Changing a nanobody against a DUF296 protein

The target is a DUF296 domain-containing protein from Caldisphaera sp.

Target sequence: MKHRIDKNFIIAKLDKDEDLMFQLENLAVLYNINAGIILTGIGMLKNFEVGYFNGSNYDSININERYELVSMHGSITKNEPRLHIHVGLASPKKELIGGHLIRATVDPLVELTILKIDGSFSRVYNPETNLKEFDPVI

Starting nanobody, numbered sequentially along the chain: QVQLQESGGGLVEAGGSLRLSCLGSGLTEDFPVLGWFRQAPGKEREFVASIDWIVGQTNYADSVKGRFTISRDNAKNTVYLQMSSLKPEDTAVYYCAGLDSRRGIVWGQGTQVTVSS

In silico complex, binder last:
């Protein structure tokens, strides 16, 4: 991975066979991101899992083939789950699928930009939704 | 392969100064930003400072802003942490860190800093 920071923008190029979620967490630690917005992510992914929240769990699919990463957006918080990411992925037939990103491997590359915000975002458990919900205040 | 080696720790009185050094070996243009972290007894490791390897932009934890300065010497493959106005709460093992694309975050062995009151 190549990466840098310019003001509050972290710009990265991930290489083939890198773990996308692992490298995003490493960037969050190294740049001390306690509040972040994933602005863009484009490239291609393989060996990925995307889910749909059914009220209790994620109903997910696993795809081993290489898909085009058409969109990637999310938030980074201080506490777990630190990453919340949704993706759009196009098949070789150009059919779009997507959802809650659980895992993915980069192939051949991903270009991404993260906006680092001062302060912190948190996840706060809500028993009505059974989710740790994003809280931009604290 | 990237290897990190800290030095410059020691015992210092409150209000004093120390300079930590992190010598990196195996550093390349692909070696990412170096950072400093610390771990006090019974606490989790916490971020202290980082420096971007390309543009030299620095980042600091709020607890050290204005007292600590991170810098680098690319010719010597070394990153420095100049600590001043030291407080007893700065007592910790200090680790330098870098990001290896295969191993993730690479840690040094650590150097002890003890600030006496």
């Amino acid at each position: 991975m190549k990466h840098r920071i310019d003001k509050n923008f972290i710009i990265a190029k991930l290489d083939k066979d890198e773990d996308l979620m692992f490298q995003l967490e490493n960037l969050a630690v190294l740049y001390n991101i306690n509040a972040g917005i994933i602005l863009t992510g484009i490239g291609m992914l393989k060996n990925f899992e995307v889910g749909y929240f059914n009220g209790s769990n994620y109903d997910s699919i696993n795809i081993n083939e290489r898909y085009e990463l058409v969109s990637m957006h999310g938030s980074i918080t201080k506490n777990e789950p630190r990453l919340h990411i949704h993706v759009g992925l196009a098949s070789p037939k150009k059919e779009l699928i997507g959802g809650h990103l659980i895992r993915a491997t980069v192939d051949p590359l991903v270009e991404l930009t993260i906006l680092k915000i001062d302060g912190s975002f948190s996840r706060v458990y809500n028993p009505e939704t059974n989710l740790k919900e994003f809280d931009p205040v604290i | 392969q990237v290897q990190l080696q800290e030095s410059g720790g020691g015992l210092v009185e409150a209000g004093g100064s120390l300079r930590l050094s992190c010598l990196g070996s195996g550093l390349t243009e692909d070696f990412p930003v170096l950072g400093w972290f610390r771990q006090a007894p019974g606490k989790e490791r916490e971020f202290v400072a980082s420096i971007d390897w390309i543009v030299g932009q620095t980042n600091y934890a709020d607890s050290v802003k204005g007292r600590f300065t991170i810098s680098r010497d690319n010719a010597k493959n070394t990153v420095y942490l100049q600590m001043s106005s030291l407080k007893p709460e700065d007592t910790a093992v200090y680790y330098c860190a870098g990001l290896d694309s295969r191993r993730g975050i690479v840690w040094g062995q650590g150097t002890q800093v003890t600030v006496s009151s």

Every structure here, and every gain, loss or tie in binding, is computed rather than measured.

Trial 1 makes two changes to the binder: V55→T in CDR2, where valine grazes target R4 and I5, and D100→E in CDR3, where aspartate has no lasting contact. Is the variant predicted to hold the target as well as before?

Result: Yes, and even better, so it becomes the parent. T55 grazes the same residues and E100 still has no lasting contact. The contacts do not explain the gain, and neither change can take sole credit.

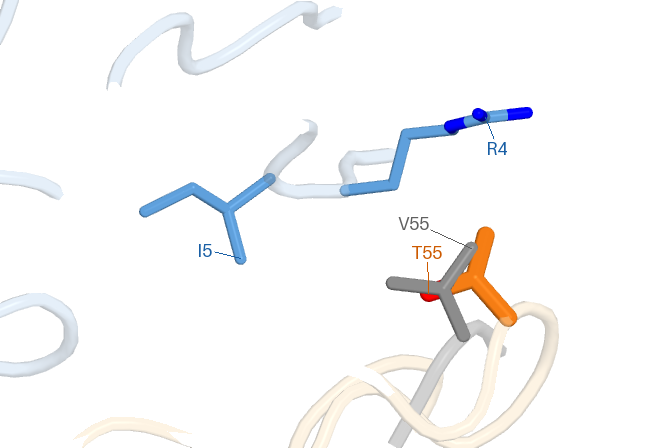
V55→T beside target R4 and I5, with the old side chain gray, the new one orange and target residues blue. Throughout, dashed lines are the polar contacts of just the one model drawn; the discussion ignores those that don't recur across predictions.

Trial 2 combines G98→P and G104→A in CDR3. The first glycine brushes target L30, the second target F22, Q23 and N26. Is this a stronger or a weaker binder in the model?

Result: A far weaker one, with no reliable pose, and the parent stays. The loop may need glycine's small size or backbone freedom, but the two changes cannot be separated.

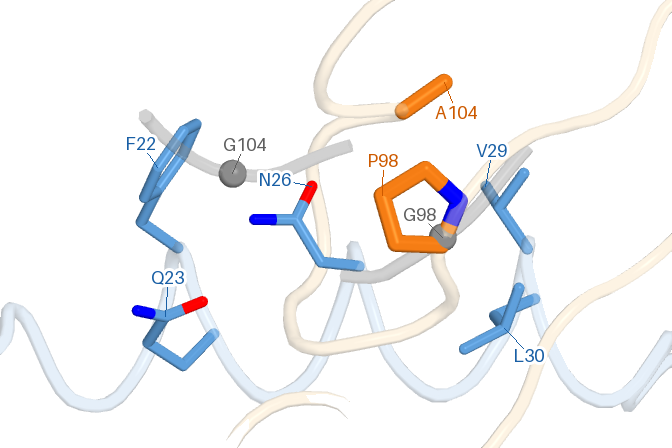
G98→P and G104→A laid onto the parent's pose, near target F22, Q23, N26, V29 and L30.

Trial 3 is S101→G in CDR3. The serine hydrogen-bonds to the backbone of target M1, and its own backbone bonds to target Q23. Would you expect the change to help engagement?

Result: Yes, it should help, and this variant becomes the parent. The M1 bond goes, the Q23 bond remains, and neighboring binder R102 now packs against target D17 and E18. Glycine may let the loop settle with that arginine against the acidic pair.

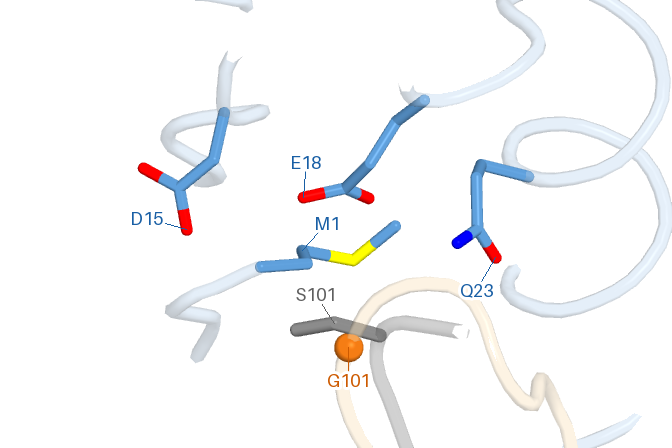
S101→G with target M1, D15, E18 and Q23.

Trial 4 is P32→D in CDR1, where proline only grazes target H3 in the parent. Could it weaken the interaction?

Result: Unlikely; predicted binding stays similar, and the change is not kept. Aspartate also just grazes H3. Binder D52 gains a hydrogen bond to target Y31 and binder I105 packs on target L30, but binder L99 loses its packing on target L27, so the effects may cancel.

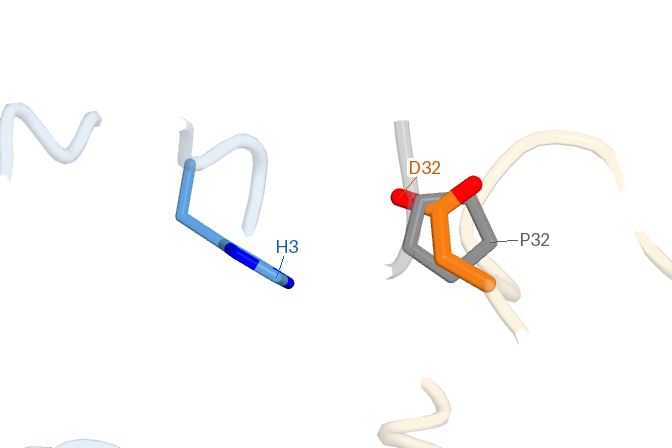
P32→D beside target H3.

Trial 5 is A97→V at the base of CDR3, where alanine lightly touches target L30. Would it disrupt binding?

Result: Yes, modelled binding suffers, so A97 stays. Valine packs on L30, binder D30 forms a salt bridge with target K2, and binder Q57 packs on target D6. These additions do not explain the decline; perhaps the branched side chain crowds the loop's base.

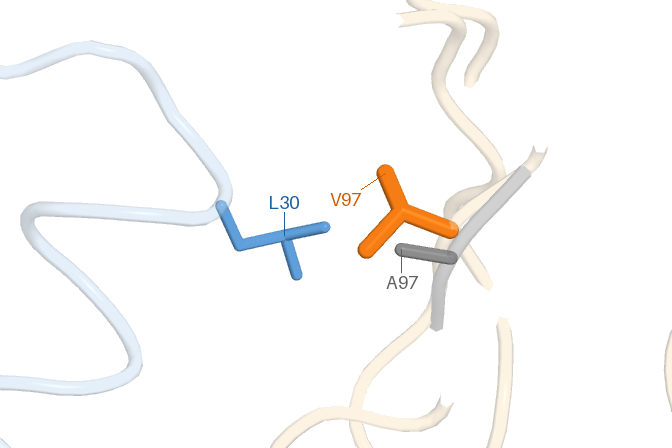
A97→V beside target L30.

Trial 6 swaps in V33→T in CDR1 and G101→V in CDR3. V33 packs on target H3, L30 and Y31, while G101 bonds through its backbone to target Q23. Would that be an upgrade?

Result: No, a large predicted downgrade, and both are dropped. T33 keeps only H3, while V101 keeps the Q23 bond and packs on target E18. The pose shifts: binder F37 leaves target V29, binder F47 trades target N32 for I5 and Y31, and binder Q57 loses its hydrogen bond to the target K7 backbone. Polarity beside a hydrophobic patch, bulk at 101, or both could be responsible.

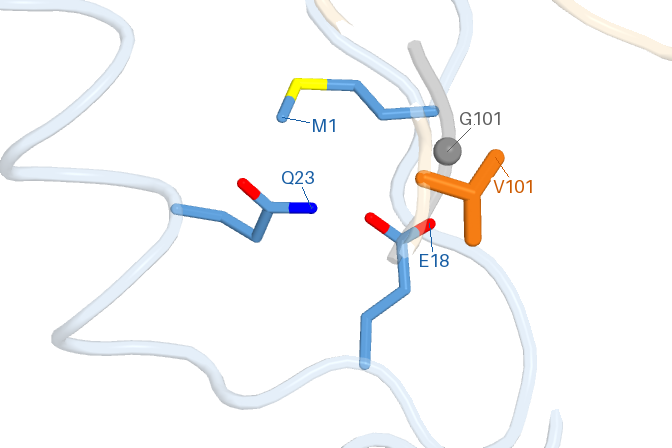
G101→V with target M1, E18 and Q23.

Trial 7 is D52→I in CDR2, where the parent's aspartate lightly touches target R4, I5 and Y31. Does the variant still hold on as well?

Result: No, it is predicted to hold far less well, and D52 stays. Isoleucine packs on I5, but binder Q57 loses its bond to target K7. This spot probably suits a small polar group that can hydrogen-bond and complement the nearby arginine's charge.

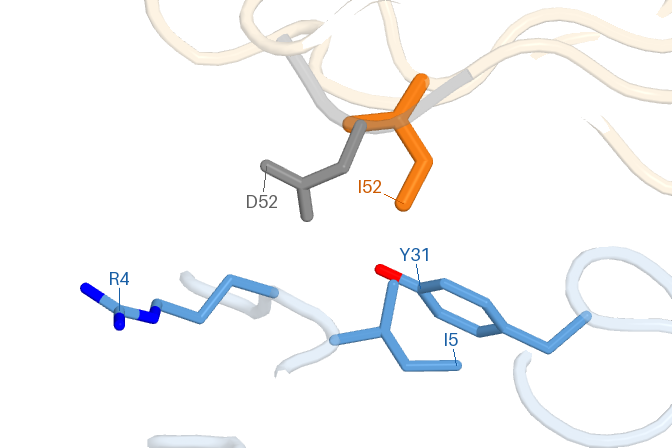
D52→I with target R4, I5 and Y31.

Trial 8 is G104→K, replacing the CDR3 glycine that brushes target F22, Q23 and N26. Is the variant stronger or weaker than the parent?

Result: Far weaker in the prediction, so it is discarded. Lysine grazes only N26, and binder V33, Q57 and L99 lose their contacts with target Y31, K7 and L27, respectively. Such widespread losses suggest little room for a side chain against this helix, which also fits trial 2.

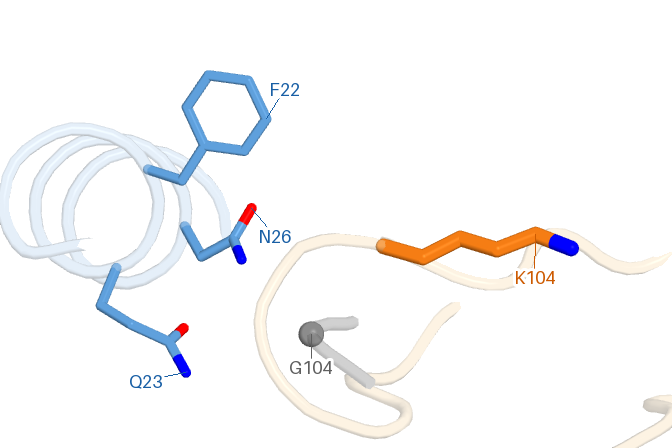
G104→K with target F22, Q23 and N26.

Trial 9 is D30→T in CDR1, where aspartate skims target M1 and K2. Would you expect it to help the binder engage?

Result: No, predicted engagement seems unaffected, and the parent stays. Threonine makes no lasting contact, while the backbone of binder L99 gains a hydrogen bond to target H3. The charge at 30 appears dispensable.

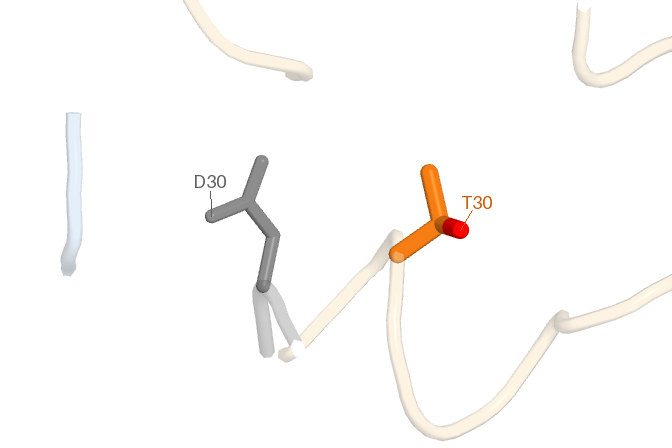
D30→T, with the parent laid onto the new pose and no target residue close enough to draw.

Trial 10 is F31→H in CDR1, where phenylalanine has no stable contact with the target. Could it weaken the interaction?

Result: Unlikely; computed binding stays similar, and F31 is retained. The histidine grazes target M1 and H3, and binder D30 packs on target K2. These peripheral contacts seem to add little.

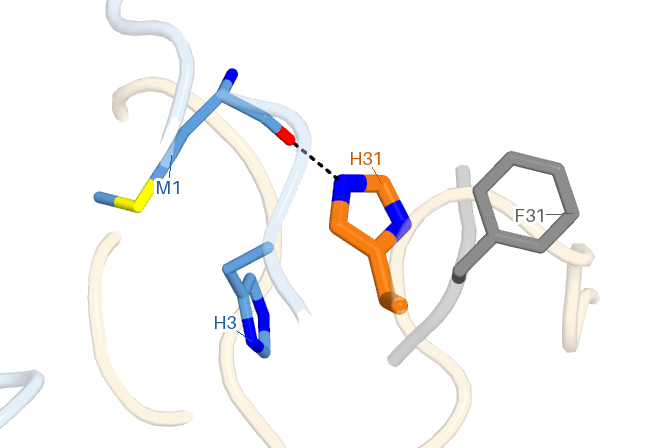
F31→H near target M1 and H3.

Trial 11 is G98→W, at the CDR3 glycine that brushes target L30. Would it disrupt binding?

Result: Yes, predicted binding declines, and G98 stays. Tryptophan finds no stable contact, and binder R102 stops packing on target D17. Binder D30 salt-bridges to target K2 and binder Q57 packs on target D6, as in trial 5, again without a net benefit. Replacing this glycine may distort the loop.

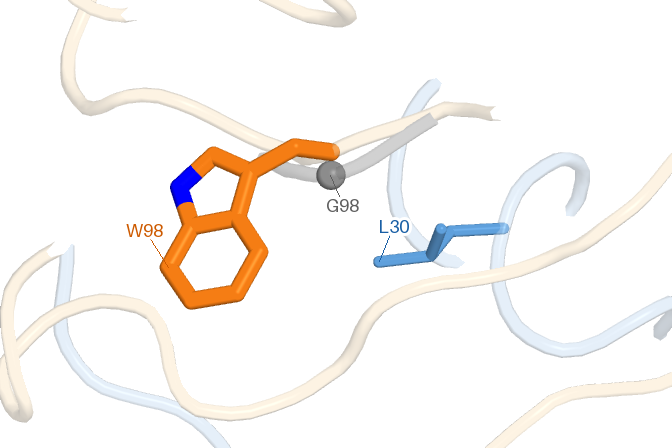
G98→W near target L30.

Trial 12 swaps in R102→K in CDR3, where arginine packs on target D17 and E18. Would that be an upgrade?

Result: No, more of a wash in the model, so R102 stays. Lysine packs on D17 alone but keeps the positive charge, which may be enough beside these acidic residues.

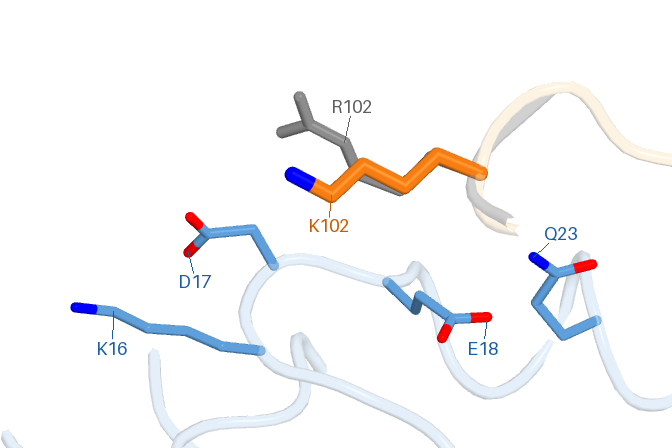
R102→K with target K16, D17, E18 and Q23.

Trial 13 is Q57→R in CDR2, where glutamine hydrogen-bonds to the backbone of target K7. Does the variant hold on as well as the parent?

Result: No, its predicted hold is far weaker, and it is set aside. Arginine merely skims target I5, D6 and K7, and the bond is gone. Glutamine's neutral amide likely fits the backbone better than a longer, positive side chain next to a lysine.

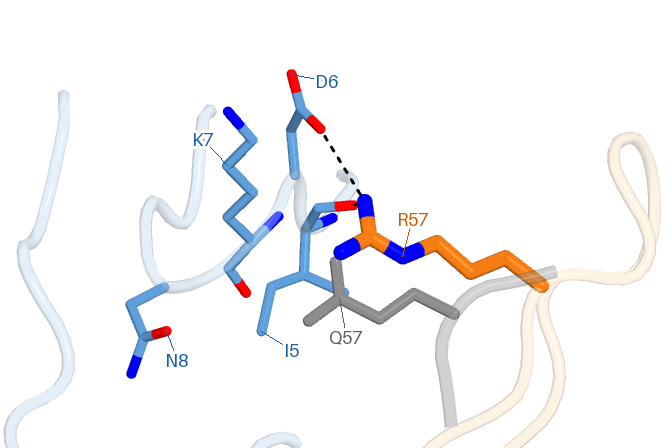
Q57→R with target I5, D6, K7 and N8.

Trial 14 is D30→E, lengthening the CDR1 acid that skims target M1 and K2. Is this a stronger binder or a weaker one?

Result: Neither; it is predicted to bind equivalently and is not kept. Glutamate grazes only M1, while binder R102 trades packing on target E18 for a hydrogen bond to the target K16 backbone. Position 30 again looks tolerant.

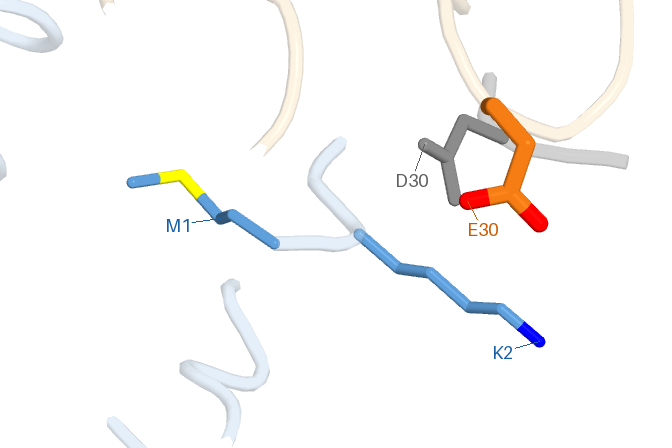
D30→E near target M1 and K2.

Trial 15 is F31→I, at the CDR1 phenylalanine that lacks a lasting target contact. Would you expect it to help?

Result: No, modelled engagement looks unchanged, and the parent stays. Isoleucine makes no lasting contact either, suggesting that the interface asks little of this side chain.

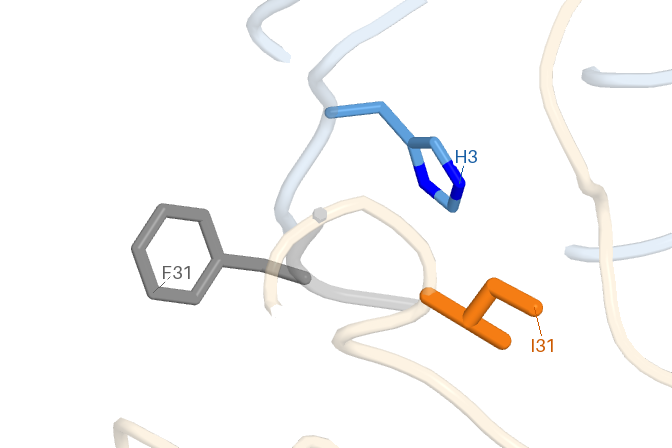
F31→I near target H3.

Trial 16 is R103→N in CDR3, where arginine just reaches target F22. Could it weaken the interaction?

Result: Unlikely; binding is expected to stay similar, and R103 remains. Asparagine touches F22 just as lightly, so neither length nor positive charge seems important here.

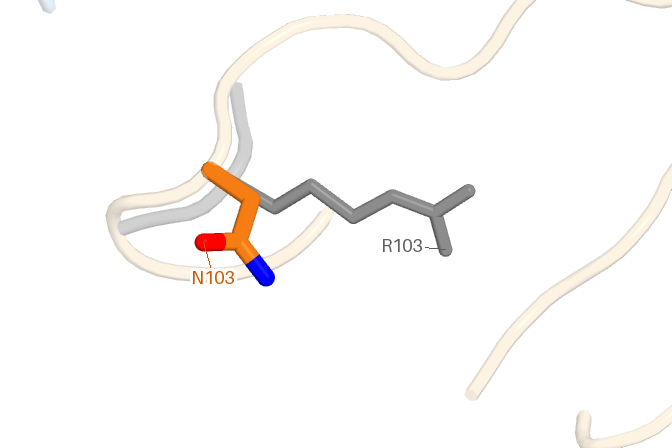
R103→N, with no target residue close enough to draw.

Trial 17 is D52→W, at the CDR2 aspartate that lightly touches target R4, I5 and Y31. Would it disrupt binding?

Result: Yes, severely in the prediction, so D52 stays. Tryptophan packs on target H3 and R4, yet, as with isoleucine, added packing apparently cannot replace a small, charged group.

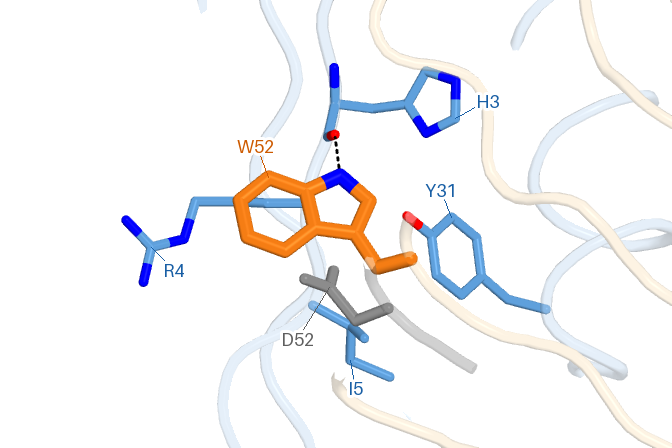
D52→W with target H3, R4, I5 and Y31.

Trial 18 swaps in P32→N, at the CDR1 proline that grazes target H3. Would that be an upgrade?

Result: Yes, a predicted upgrade, and it is kept. Asparagine packs on H3, binder D52 hydrogen-bonds to target Y31, and binder I105 packs on target L30, although binder D30 now lies near the like-charged target D15. Aspartate at 32 brought the same two gains elsewhere, so the neutral amide's advantage may lie in packing on H3 while binder L99 keeps target L27.

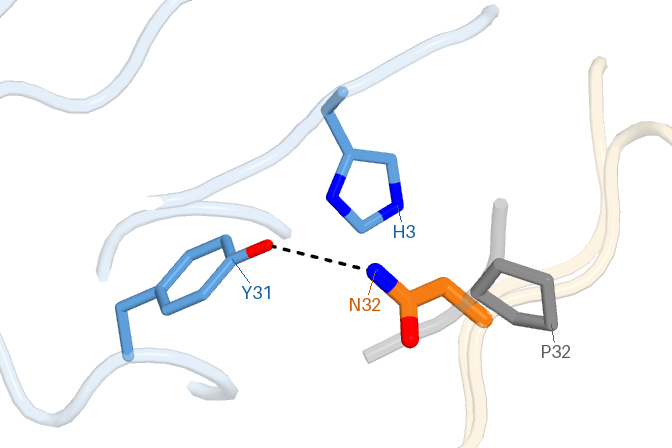
P32→N with target H3 and Y31.

The best design overall carries P32→N, V55→T, D100→E and S101→G. It has a confidently modelled interface and is predicted to bind far better than the starting nanobody.

Final sequence: QVQLQESGGGLVEAGGSLRLSCLGSGLTEDFNVLGWFRQAPGKEREFVASIDWITGQTNYADSVKGRFTISRDNAKNTVYLQMSSLKPEDTAVYYCAGLEGRRGIVWGQGTQVTVSS

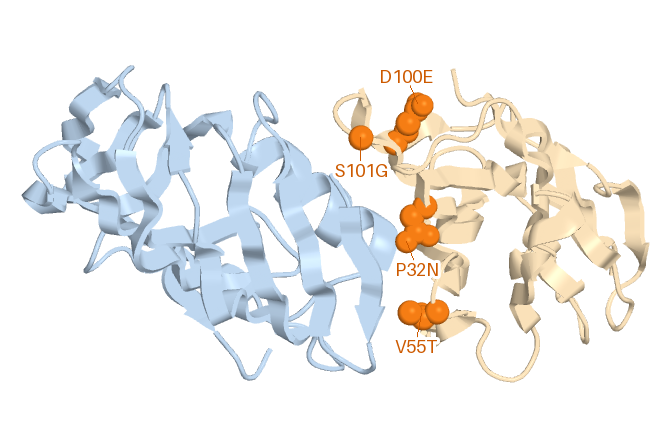
The final complex, with the target pale blue, the binder pale orange and the changed side chains as orange spheres.

What does this target want from a binder? The predictions favor hydrophobic side chains against its helix around N26 to L30. Binder L99 packs on target M1, H3, N26, L27 and L30, binder I105 on N26, V29 and L30, and framework F37 on V29, with binder F47 on target N32 nearby. These binder positions were never varied, so their role is inferred from contacts alone.

Along the target's N-terminal strand, the predictions favor polar groups. Binder D52 and T55 hydrogen-bond to the target I5 backbone, and binder Q57 to the K7 backbone. Binder D52 also bonds to target Y31, binder N59 bonds to target K116, and binder N32 packs on target H3.

In CDR3, they favor glycine at 98, 101 and 104 and alanine at 97. A positive side chain suits 102, where arginine forms a salt bridge with target D17. Binder positions 30, 31 and 103 tolerate the changes tried. The predictions argue against added bulk at 97, 98 or 104, hydrophobic replacements for D52, arginine at 57, and the pairing of V33→T with G101→V.